User: The target is YsnE, a putative bacterial N-acetyltransferase, and the binder is a 63-residue minibinder.

Target sequence: MNKPFTVMEVTNEKTSIDIIKQLFLEYAQSLNFSLCFQNFQKELDELPGVYSPPKGLLYLALVNGKPAGCIALKPLKDQICEMKRLYVRPEFRGLGIGKGLAIHLISRAKELGYHKMRLDTISTMKEAITLYRSLGFYEIEPYYNNPVEGAHFMEMNLIG

Starting binder: SEEEFERLKEELKSRIEDPEKRKKFERFFDKRQRVIVKNPGGMSLEEQLEELRKFMELMIKVL

Structure prediction before any mutation:
Amino acid sequence: MNKPFTVMEVTNEKTSIDIIKQLFLEYAQSLNFSLCFQNFQKELDELPGVYSPPKGLLYLALVNGKPAGCIALKPLKDQICEMKRLYVRPEFRGLGIGKGLAIHLISRAKELGYHKMRLDTISTMKEAITLYRSLGFYEIEPYYNNPVEGAHFMEMNLIG
Amino acid sequence: SEEEFERLKEELKSRIEDPEKRKKFERFFDKRQRVIVKNPGGMSLEEQLEELRKFMELMIKVL
């Protein structure tokens, strides 16, 4: 009944966008993105960008009003969407926030009429892969050229 | 060379007046420095410093 966190949709309010930028930068801190820095900077500058309504989604998780994590959805071709930027701040881990954000995004993707959801992750992220499998994601062949070593591509059906 | 990273840190930190924002800046700088140094990807020291500068300048904008 009582969840330890709440989920808030982010659209184009400046304060919420600035919080999302901070979370995206925190996520990126542990990644080697030197090869994609210009693309990442453009993404931040354009936020909510591809995550904008009506085809995109951007969510913030809050614990007692404090920003705790984020998740995003962007459209791909042919009624397929992509889950992006799932991140939970370390001090808020262990509360089910990552799973909750993913479940919320999946539910909204179904309401928006998407047929499939895709993601890519890194093979060393075993906890994330385990979570995605528990949600119904299965491995697929790459759907774009990702130069990151160990990239895994996954997909789930949103209908049937 | 740790001295070059410290000079960069102090240069960028001087642009921040709020003490709480300075503390946040230092945490992000130190963490990002560690990631870059551990994963240089063929970058020279100068390139590592420039990569760190670019990332931290984005962080300063959103602090």
């Amino acid at each position: 009944m009582n969840k330890p966190f709440t989920v808030m949709e982010v659209t184009n309010e400046k304060t919420s966008i600035d919080i999302i930028k901070q979370l995206f930068l925190e996520y990126a801190q542990s990644l080697n993105f030197s090869l994609c820095f210009q693309n990442f900077q453009k993404e931040l500058d354009e936020l909510p960008g591809v995550y904008s309504p009506p085809k995109g989604l951007l969510y913030l998780a809050l614990v007692n009003g404090k920003p705790a994590g984020c998740i995003a959805l962007k459209p791909l071709k042919d009624q397929i969407c992509e889950m992006k930027r799932l991140y939970v701040r370390p001090e808020f881990r262990g509360l089910g926030i990552g799973k909750g954000l993913a479940i919320h995004l999946i539910s909204r993707a179904k309401e928006l009429g998407y047929h499939k959801m895709r993601l890519d992750t890194i093979s060393t992220m075993k906890e994330a892969i385990t979570l995605y499998r528990s949600l119904g994601f299965y491995e697929i062949e790459p759907y774009y050229n990702n130069p990151v070593e160990g990239a895994h591509f996954m997909e789930m059906n949103l209908i049937g | 060379s740790e001295e070059e990273f410290e000079r960069l840190k102090e240069e960028l930190k001087s642009r921040i007046e709020d003490p709480e924002k300075r503390k946040k800046f230092e945490r992000f700088f130190d963490k990002r420095q560690r990631v870059i140094v551990k994963n240089p990807g063929g970058m020279s020291l100068e390139e590592q410093l420039e990569e760190l500068r670019k990332f931290m300048e984005l962080m300063i904008k959103v602090l």

What is the site like?

Expert: It spans a target helix bearing K21, Q22, L25, E26, A28 and Q29, a loop with N32, F33 and L35, and a helical stretch with F37, F40 and Q41. The binder faces it with its second and third helices. All structures and changes in binding here are computed, not measured. Each mutant is compared with the template, the best design so far.

User: Binder K24 lies near the target's like-charged R89, and binder R32 hydrogen-bonds to the backbone of target A28. Gain, loss or no change from K to E at position 24 with R to Q at position 32?

Expert: A predicted loss, so the template stays. The mutant has no reliable docking position. Losing the arginine's hydrogen bond may outweigh any relief of repulsion, but the two effects cannot be separated.

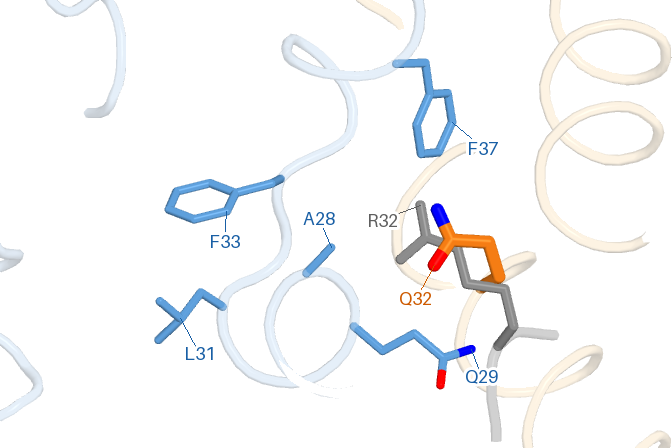
R to Q at position 32, with the old side chain gray, the new one orange, and target A28, Q29, L31, F33 and F37 blue. Throughout, dashed lines are the polar contacts of just the one model drawn; the text follows the consensus of the predictions, so the two can differ.

User: K54, in the binder's third helix, rests against target F37. What happens to affinity with K to P at position 54?

Expert: Predicted affinity falls, and no convincing complex emerges. Proline lacks a backbone amide hydrogen and probably disturbs this contact helix. The template is unchanged.

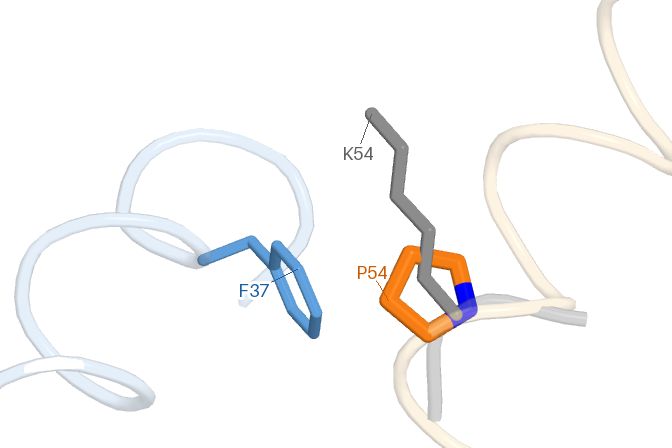
K to P at position 54 beside target F37, laid onto the template's pose.

User: Binder F28 touches target E26 and Q29, binder R32 bonds to target A28, and binder F55 lies against target L25 and Q29. Should F to Y at position 28, R to F at position 32 and F to W at position 55 be adopted?

Expert: Yes; they are predicted to boost binding, and this becomes the template. The pose shifts. Binder Y28 hydrogen-bonds to target E26 and R89, binder F32 meets target E26 and Q29, and binder W55 spreads across target L25, A28, Q29, F33, F37 and F40. Binder K31 and K61 form salt bridges with target E26 and D45, respectively. Tryptophan's broad ring plausibly suits this hydrophobic patch, though no single mutation can take the credit.

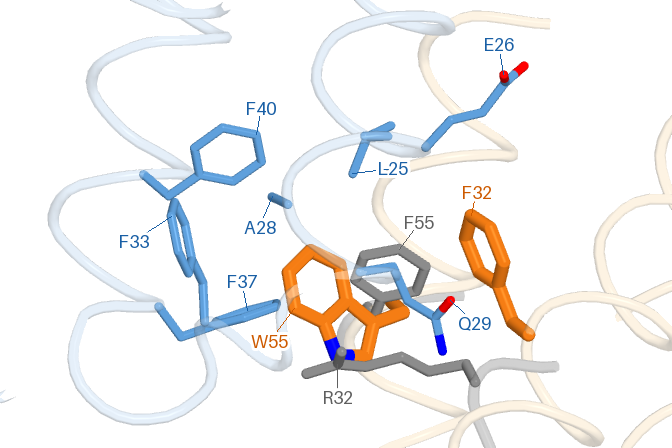
F to W at position 55 and R to F at position 32, with target L25, E26, A28, Q29, F33, F37 and F40.

User: Binder E51, in the third helix, only grazes target S34. Would E to D at position 51 be expected to raise or lower binding?

Expert: Raise it, most likely, and D51 joins the template. It hydrogen-bonds to target S34, although binder K61 loses its salt bridge. The shorter side chain may position the same charge better, with less flexibility.

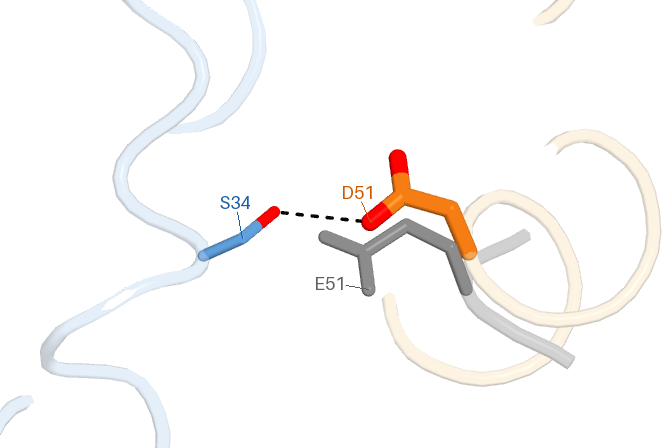
E to D at position 51 beside target S34.

User: Binder M59, in the same helix, contacts target Q22 and L25. Characterise the effect of M to Q at position 59.

Expert: Very unfavourable: predicted binding suffers badly, with no dependable pose. Glutamine is similar in length, but its polar amide is probably a poor partner for the target's leucine. M59 stays.

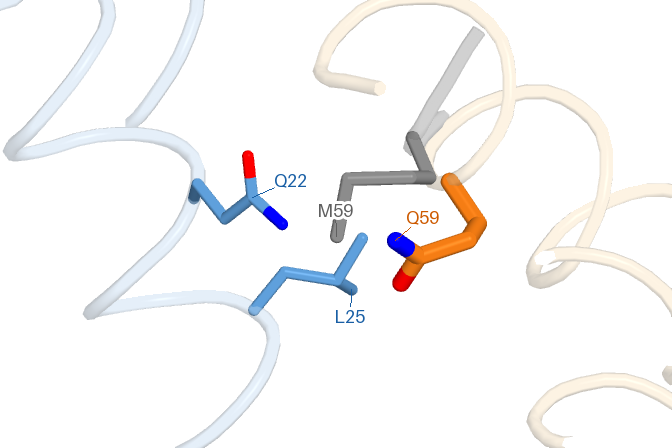
M to Q at position 59 with target Q22 and L25.

User: S14, in the binder's first helix, has no lasting target contact. Gain, loss or no change from S to K at position 14?

Expert: Essentially no predicted change, so the template stands. The lysine also stays clear of the target, which probably explains it. Elsewhere, binder K31 nears target R89 and binder V62 loses its packing against target Q22.

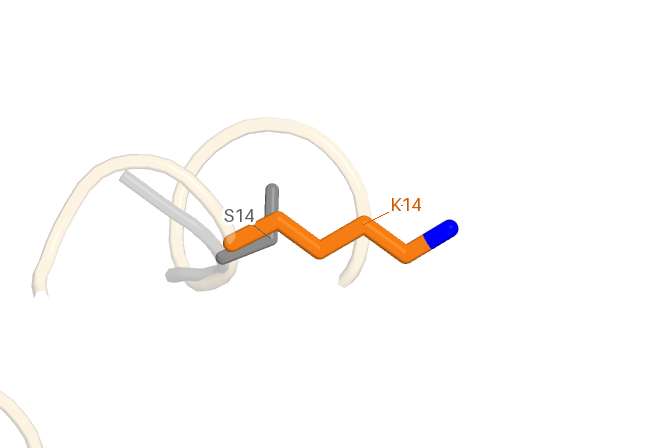
S to K at position 14, with no target residue close enough to draw.

User: Binder F32 touches target E26 and Q29, binder D51 bonds to target S34, and binder M59 meets target Q22 and L25. What happens with F to Q at position 32, D to E at position 51 and M to Y at position 59?

Expert: Predicted affinity falls sharply, and the mutant is dropped. It cannot be placed with confidence. It removes a ring, reverses an earlier gain and puts a bulky side chain beside target L25; any of these could contribute.

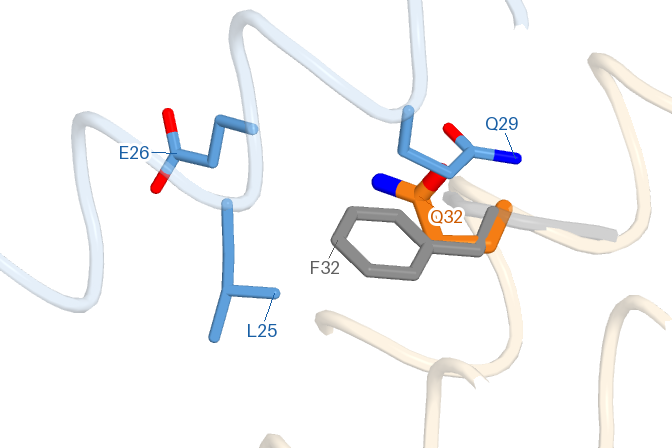
F to Q at position 32 with target L25, E26 and Q29, laid onto the template's pose.

User: Besides F32 on target E26 and Q29, the binder has loop residue N39 brushing target N32, and V62 against target K21 and Q22. Should F to L at position 32, N to G at position 39 and V to I at position 62 go forward?

Expert: No; they are predicted to undermine binding. The pose moves: binder L32 meets target F33, binder G39 makes no stable contact, and binder I62 additionally reaches target L25. Binder Y28 and K24 lose hydrogen bonds to target E26 and Q22, respectively, which may cost more than the new packing returns.

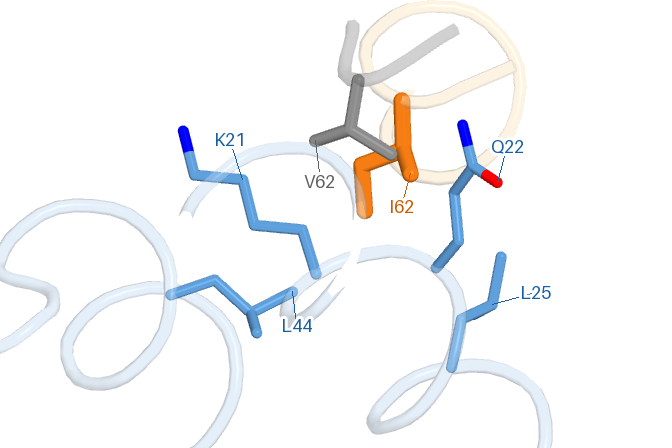
V to I at position 62 with target K21, Q22, L25 and L44.

User: Binder K24 hydrogen-bonds to target Q22, binder Y28 bonds to target E26 and R89, and binder W55 covers the patch around target F37. Would K to S at position 24, Y to K at position 28 and W to Y at position 55 raise or lower binding?

Expert: Lower it greatly, by prediction, so none is kept. No trustworthy pose appears. Removing one ring and shrinking another could weaken both contact helices, but the blame cannot be apportioned.

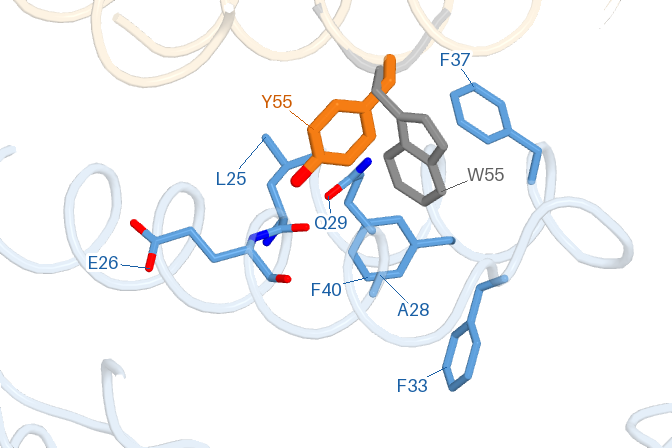
W to Y at position 55, laid onto the template's pose, with target residues including L25, F33, F37 and F40.

User: Binder Y28 bonds to target E26 and R89, while binder M59 lies against target Q22 and L25. Characterise Y to F at position 28 with M to F at position 59.

Expert: Strongly unfavourable in the prediction; the template holds. Binder F28 lies against target L25, Q29 and F33, and binder F59 keeps only target L25. Binder K31 and F32 also let go of target E26. The missing hydroxyl may release that edge of the site, or the ring at 59 may fit poorly.

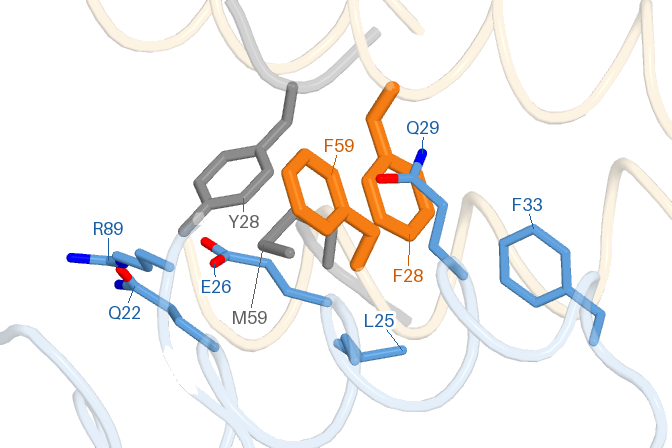
Y to F at position 28 and M to F at position 59, with target Q22, L25, E26, Q29, F33 and R89.

User: In the binder's second helix, K24 bonds to target Q22, and Q33 has no regular target contact. Gain, loss or no change from K to S at position 24 with Q to R at position 33?

Expert: A large predicted gain, making this the template. Neither new residue steadily touches the target. Binder F32 and V35 gain packing against target F33, with V35 also meeting target N32. Meanwhile, binder Y28 loses target R89, and binder K31 and F32 lose target E26. The helix may settle better against the target's loop, but the contacts do not show why, or which mutation is responsible.

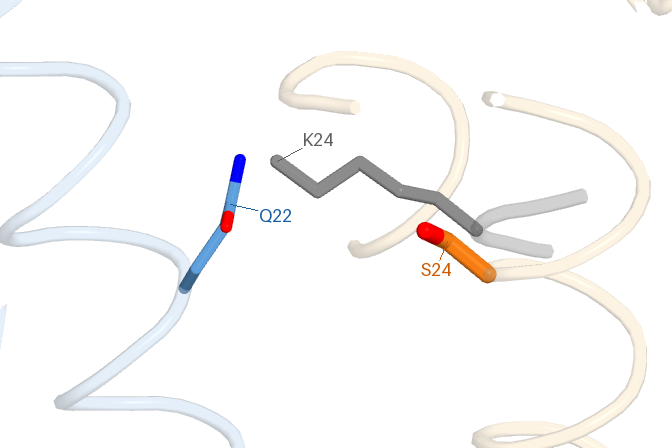
K to S at position 24 with target Q22.

User: In this template, binder D51 has no persistent contact, and binder M59 touches target L25. What happens with D to E at position 51 and M to L at position 59?

Expert: Predicted affinity drops steeply, so both are left out. Binder E51 skims target F37, binder L59 still meets target L25, and binder F32 loses L25. These small shifts hardly explain the drop, though it agrees with the earlier preference for aspartate at 51.

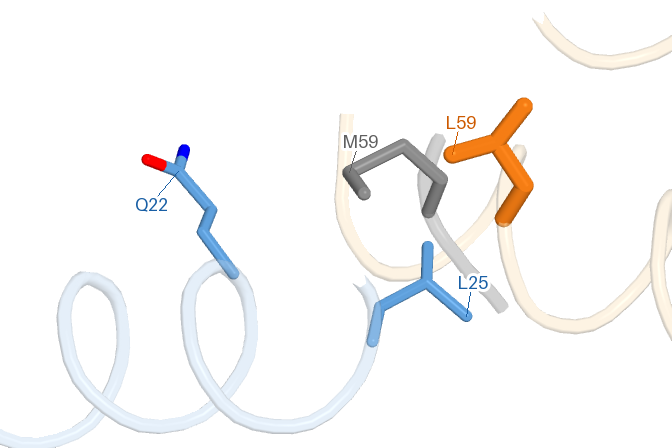
M to L at position 59 with target Q22 and L25.

User: Neither binder S14 nor P40, in a binder loop, engages the target. Should S to K at position 14 and P to A at position 40 be included?

Expert: Optional; predicted binding is about the same, and the template is retained. Both new residues remain off the interface, presumably leaving it undisturbed.

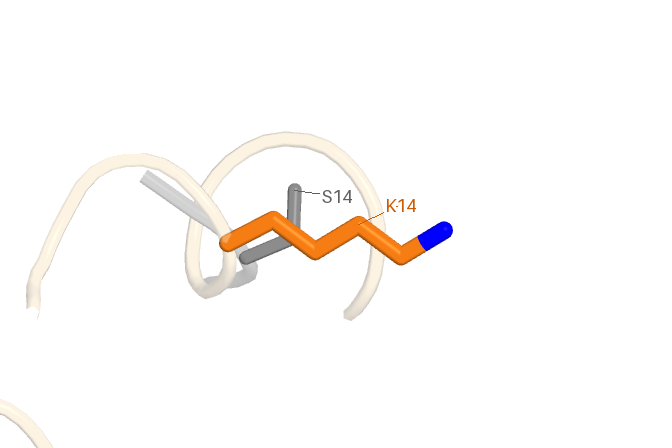
S to K at position 14, with no target residue near enough to show.

User: Q48 and M56, in the binder's third helix, make no steady target contact. Would Q to M at position 48 with M to A at position 56 raise or lower binding?

Expert: Lower it considerably, the prediction says, so they are discarded. Neither new residue engages the target, yet binder L58 moves from target L25 toward F40 and L44. Binder V35 and N39 lose target Q29 and N32, respectively, while binder K61 regains target D45. The mutations may alter the binder's own helix packing, but the contacts leave the cause open.

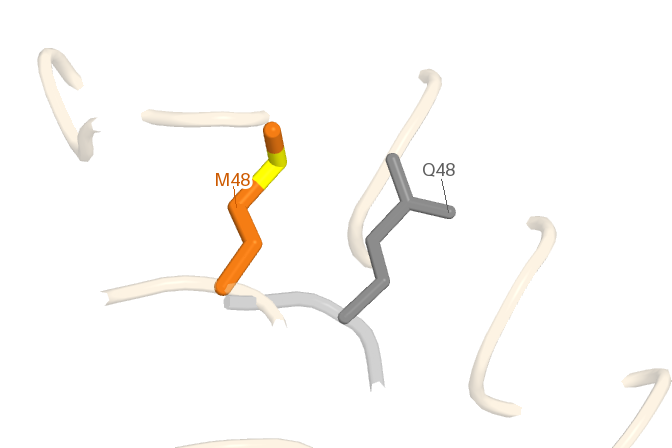
Q to M at position 48, with no target residue within drawing range.

User: Characterise P to A at position 40 alone, where the binder's proline has no stable target contact.

Expert: Neutral: predicted binding is practically unaltered, as no target contact forms and the loop apparently tolerates alanine. The template keeps proline.

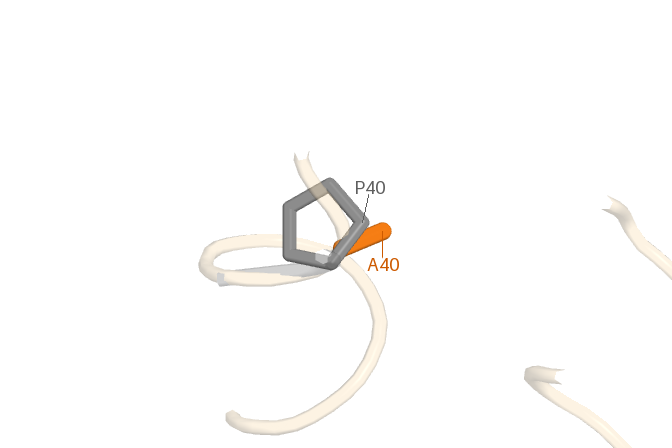
P to A at position 40, with no target residue close enough to appear.

User: Binder Y28 bonds to target E26, binder F32 covers target L25, Q29 and F33, and the binder's terminal L63 just reaches target Q22. Gain, loss or no change from Y to E at position 28, F to H at position 32 and L to M at position 63?

Expert: A large predicted loss, with no credible pose, so the template remains. Glutamate may repel target E26, and histidine is more polar than the ring it replaces, though neither is tested alone.

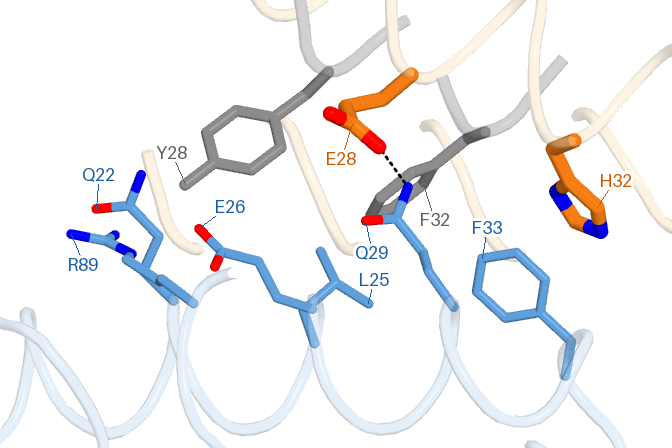
F to H at position 32 and Y to E at position 28, with target Q22, L25, E26, Q29, F33 and R89.

User: Binder K54 touches target F37, binder L58 sits among target L25, F37 and Q41, and binder V62 meets target K21 and Q22. What happens with K to V at position 54, L to Y at position 58 and V to T at position 62?

Expert: Predicted affinity plunges, docking becomes uncertain, and the mutant is set aside. Tyrosine may crowd the leucine's space, while valine and threonine are relatively poor helix formers. Their separate effects are unknown.

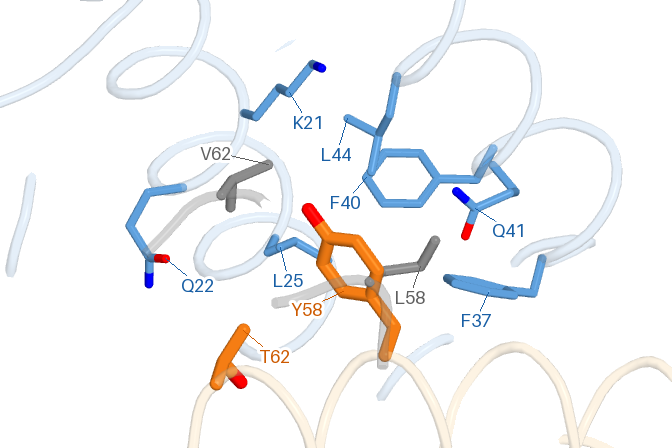
L to Y at position 58 and V to T at position 62, with target residues including K21, Q22, L25, F37 and Q41.

User: Binder P40 is off the interface, and binder M59 rests on target L25. Should P to A at position 40 and M to L at position 59 be taken up?

Expert: Optional; predicted binding barely moves, and the template stays. Binder L59 keeps target L25, though binder V62 loses its packing against target Q22. Leucine therefore seems acceptable, which points to glutamate at 51 as the likelier problem in the earlier pair.

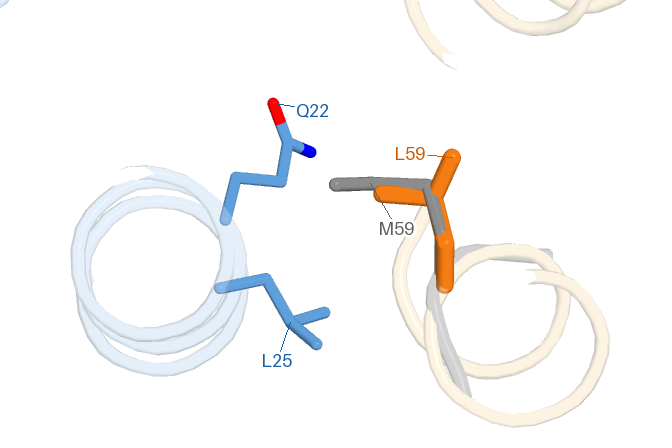
M to L at position 59 beside target Q22 and L25.

User: Which design is best overall?

Expert: The template carrying S24, Y28, F32, R33, D51 and W55. It is predicted to bind far better than the start, with a confidently modelled interface.

Its sequence: SEEEFERLKEELKSRIEDPEKRKSFERYFDKFRRVIVKNPGGMSLEEQLEDLRKWMELMIKVL

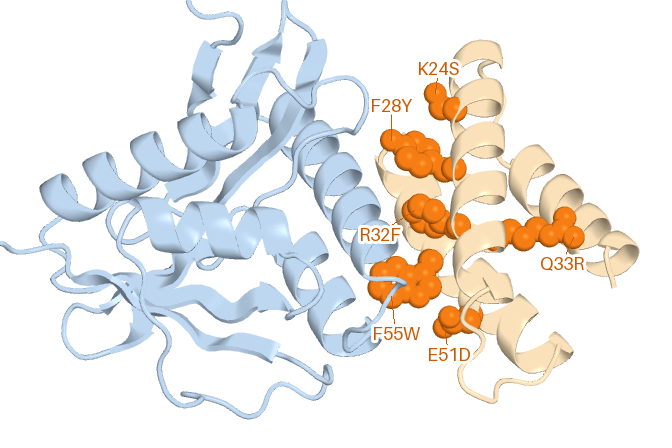
The final complex, with the target pale blue, the binder pale orange and side chains that differ from the start as orange spheres.

User: What does this target want from a binder?

Expert: The predictions favour hydrophobic coverage of target L25, F33, F37 and F40. On the binder's third helix, that means a broad aromatic at 55, with leucine at 58, methionine or leucine at 59, valine at 62 and the long stem of K54 around it. On the second helix, they favour tyrosine at 28 bonding to target E26, phenylalanine at 32, and aliphatic V35 and I36 against target F33. Much of this evidence comes from combined mutations.

They also favour aspartate over glutamate at binder position 51, and S24 with R33 as a pair, although none of these steadily contacts the target in the final model. Binder positions 14 and 40 tolerate the changes tried. The predictions argue against proline at 54 and glutamine at 59 and, less directly, against rings at 58 or 59, charges at 28, polar residues at 32, and changing Q48 and M56 together.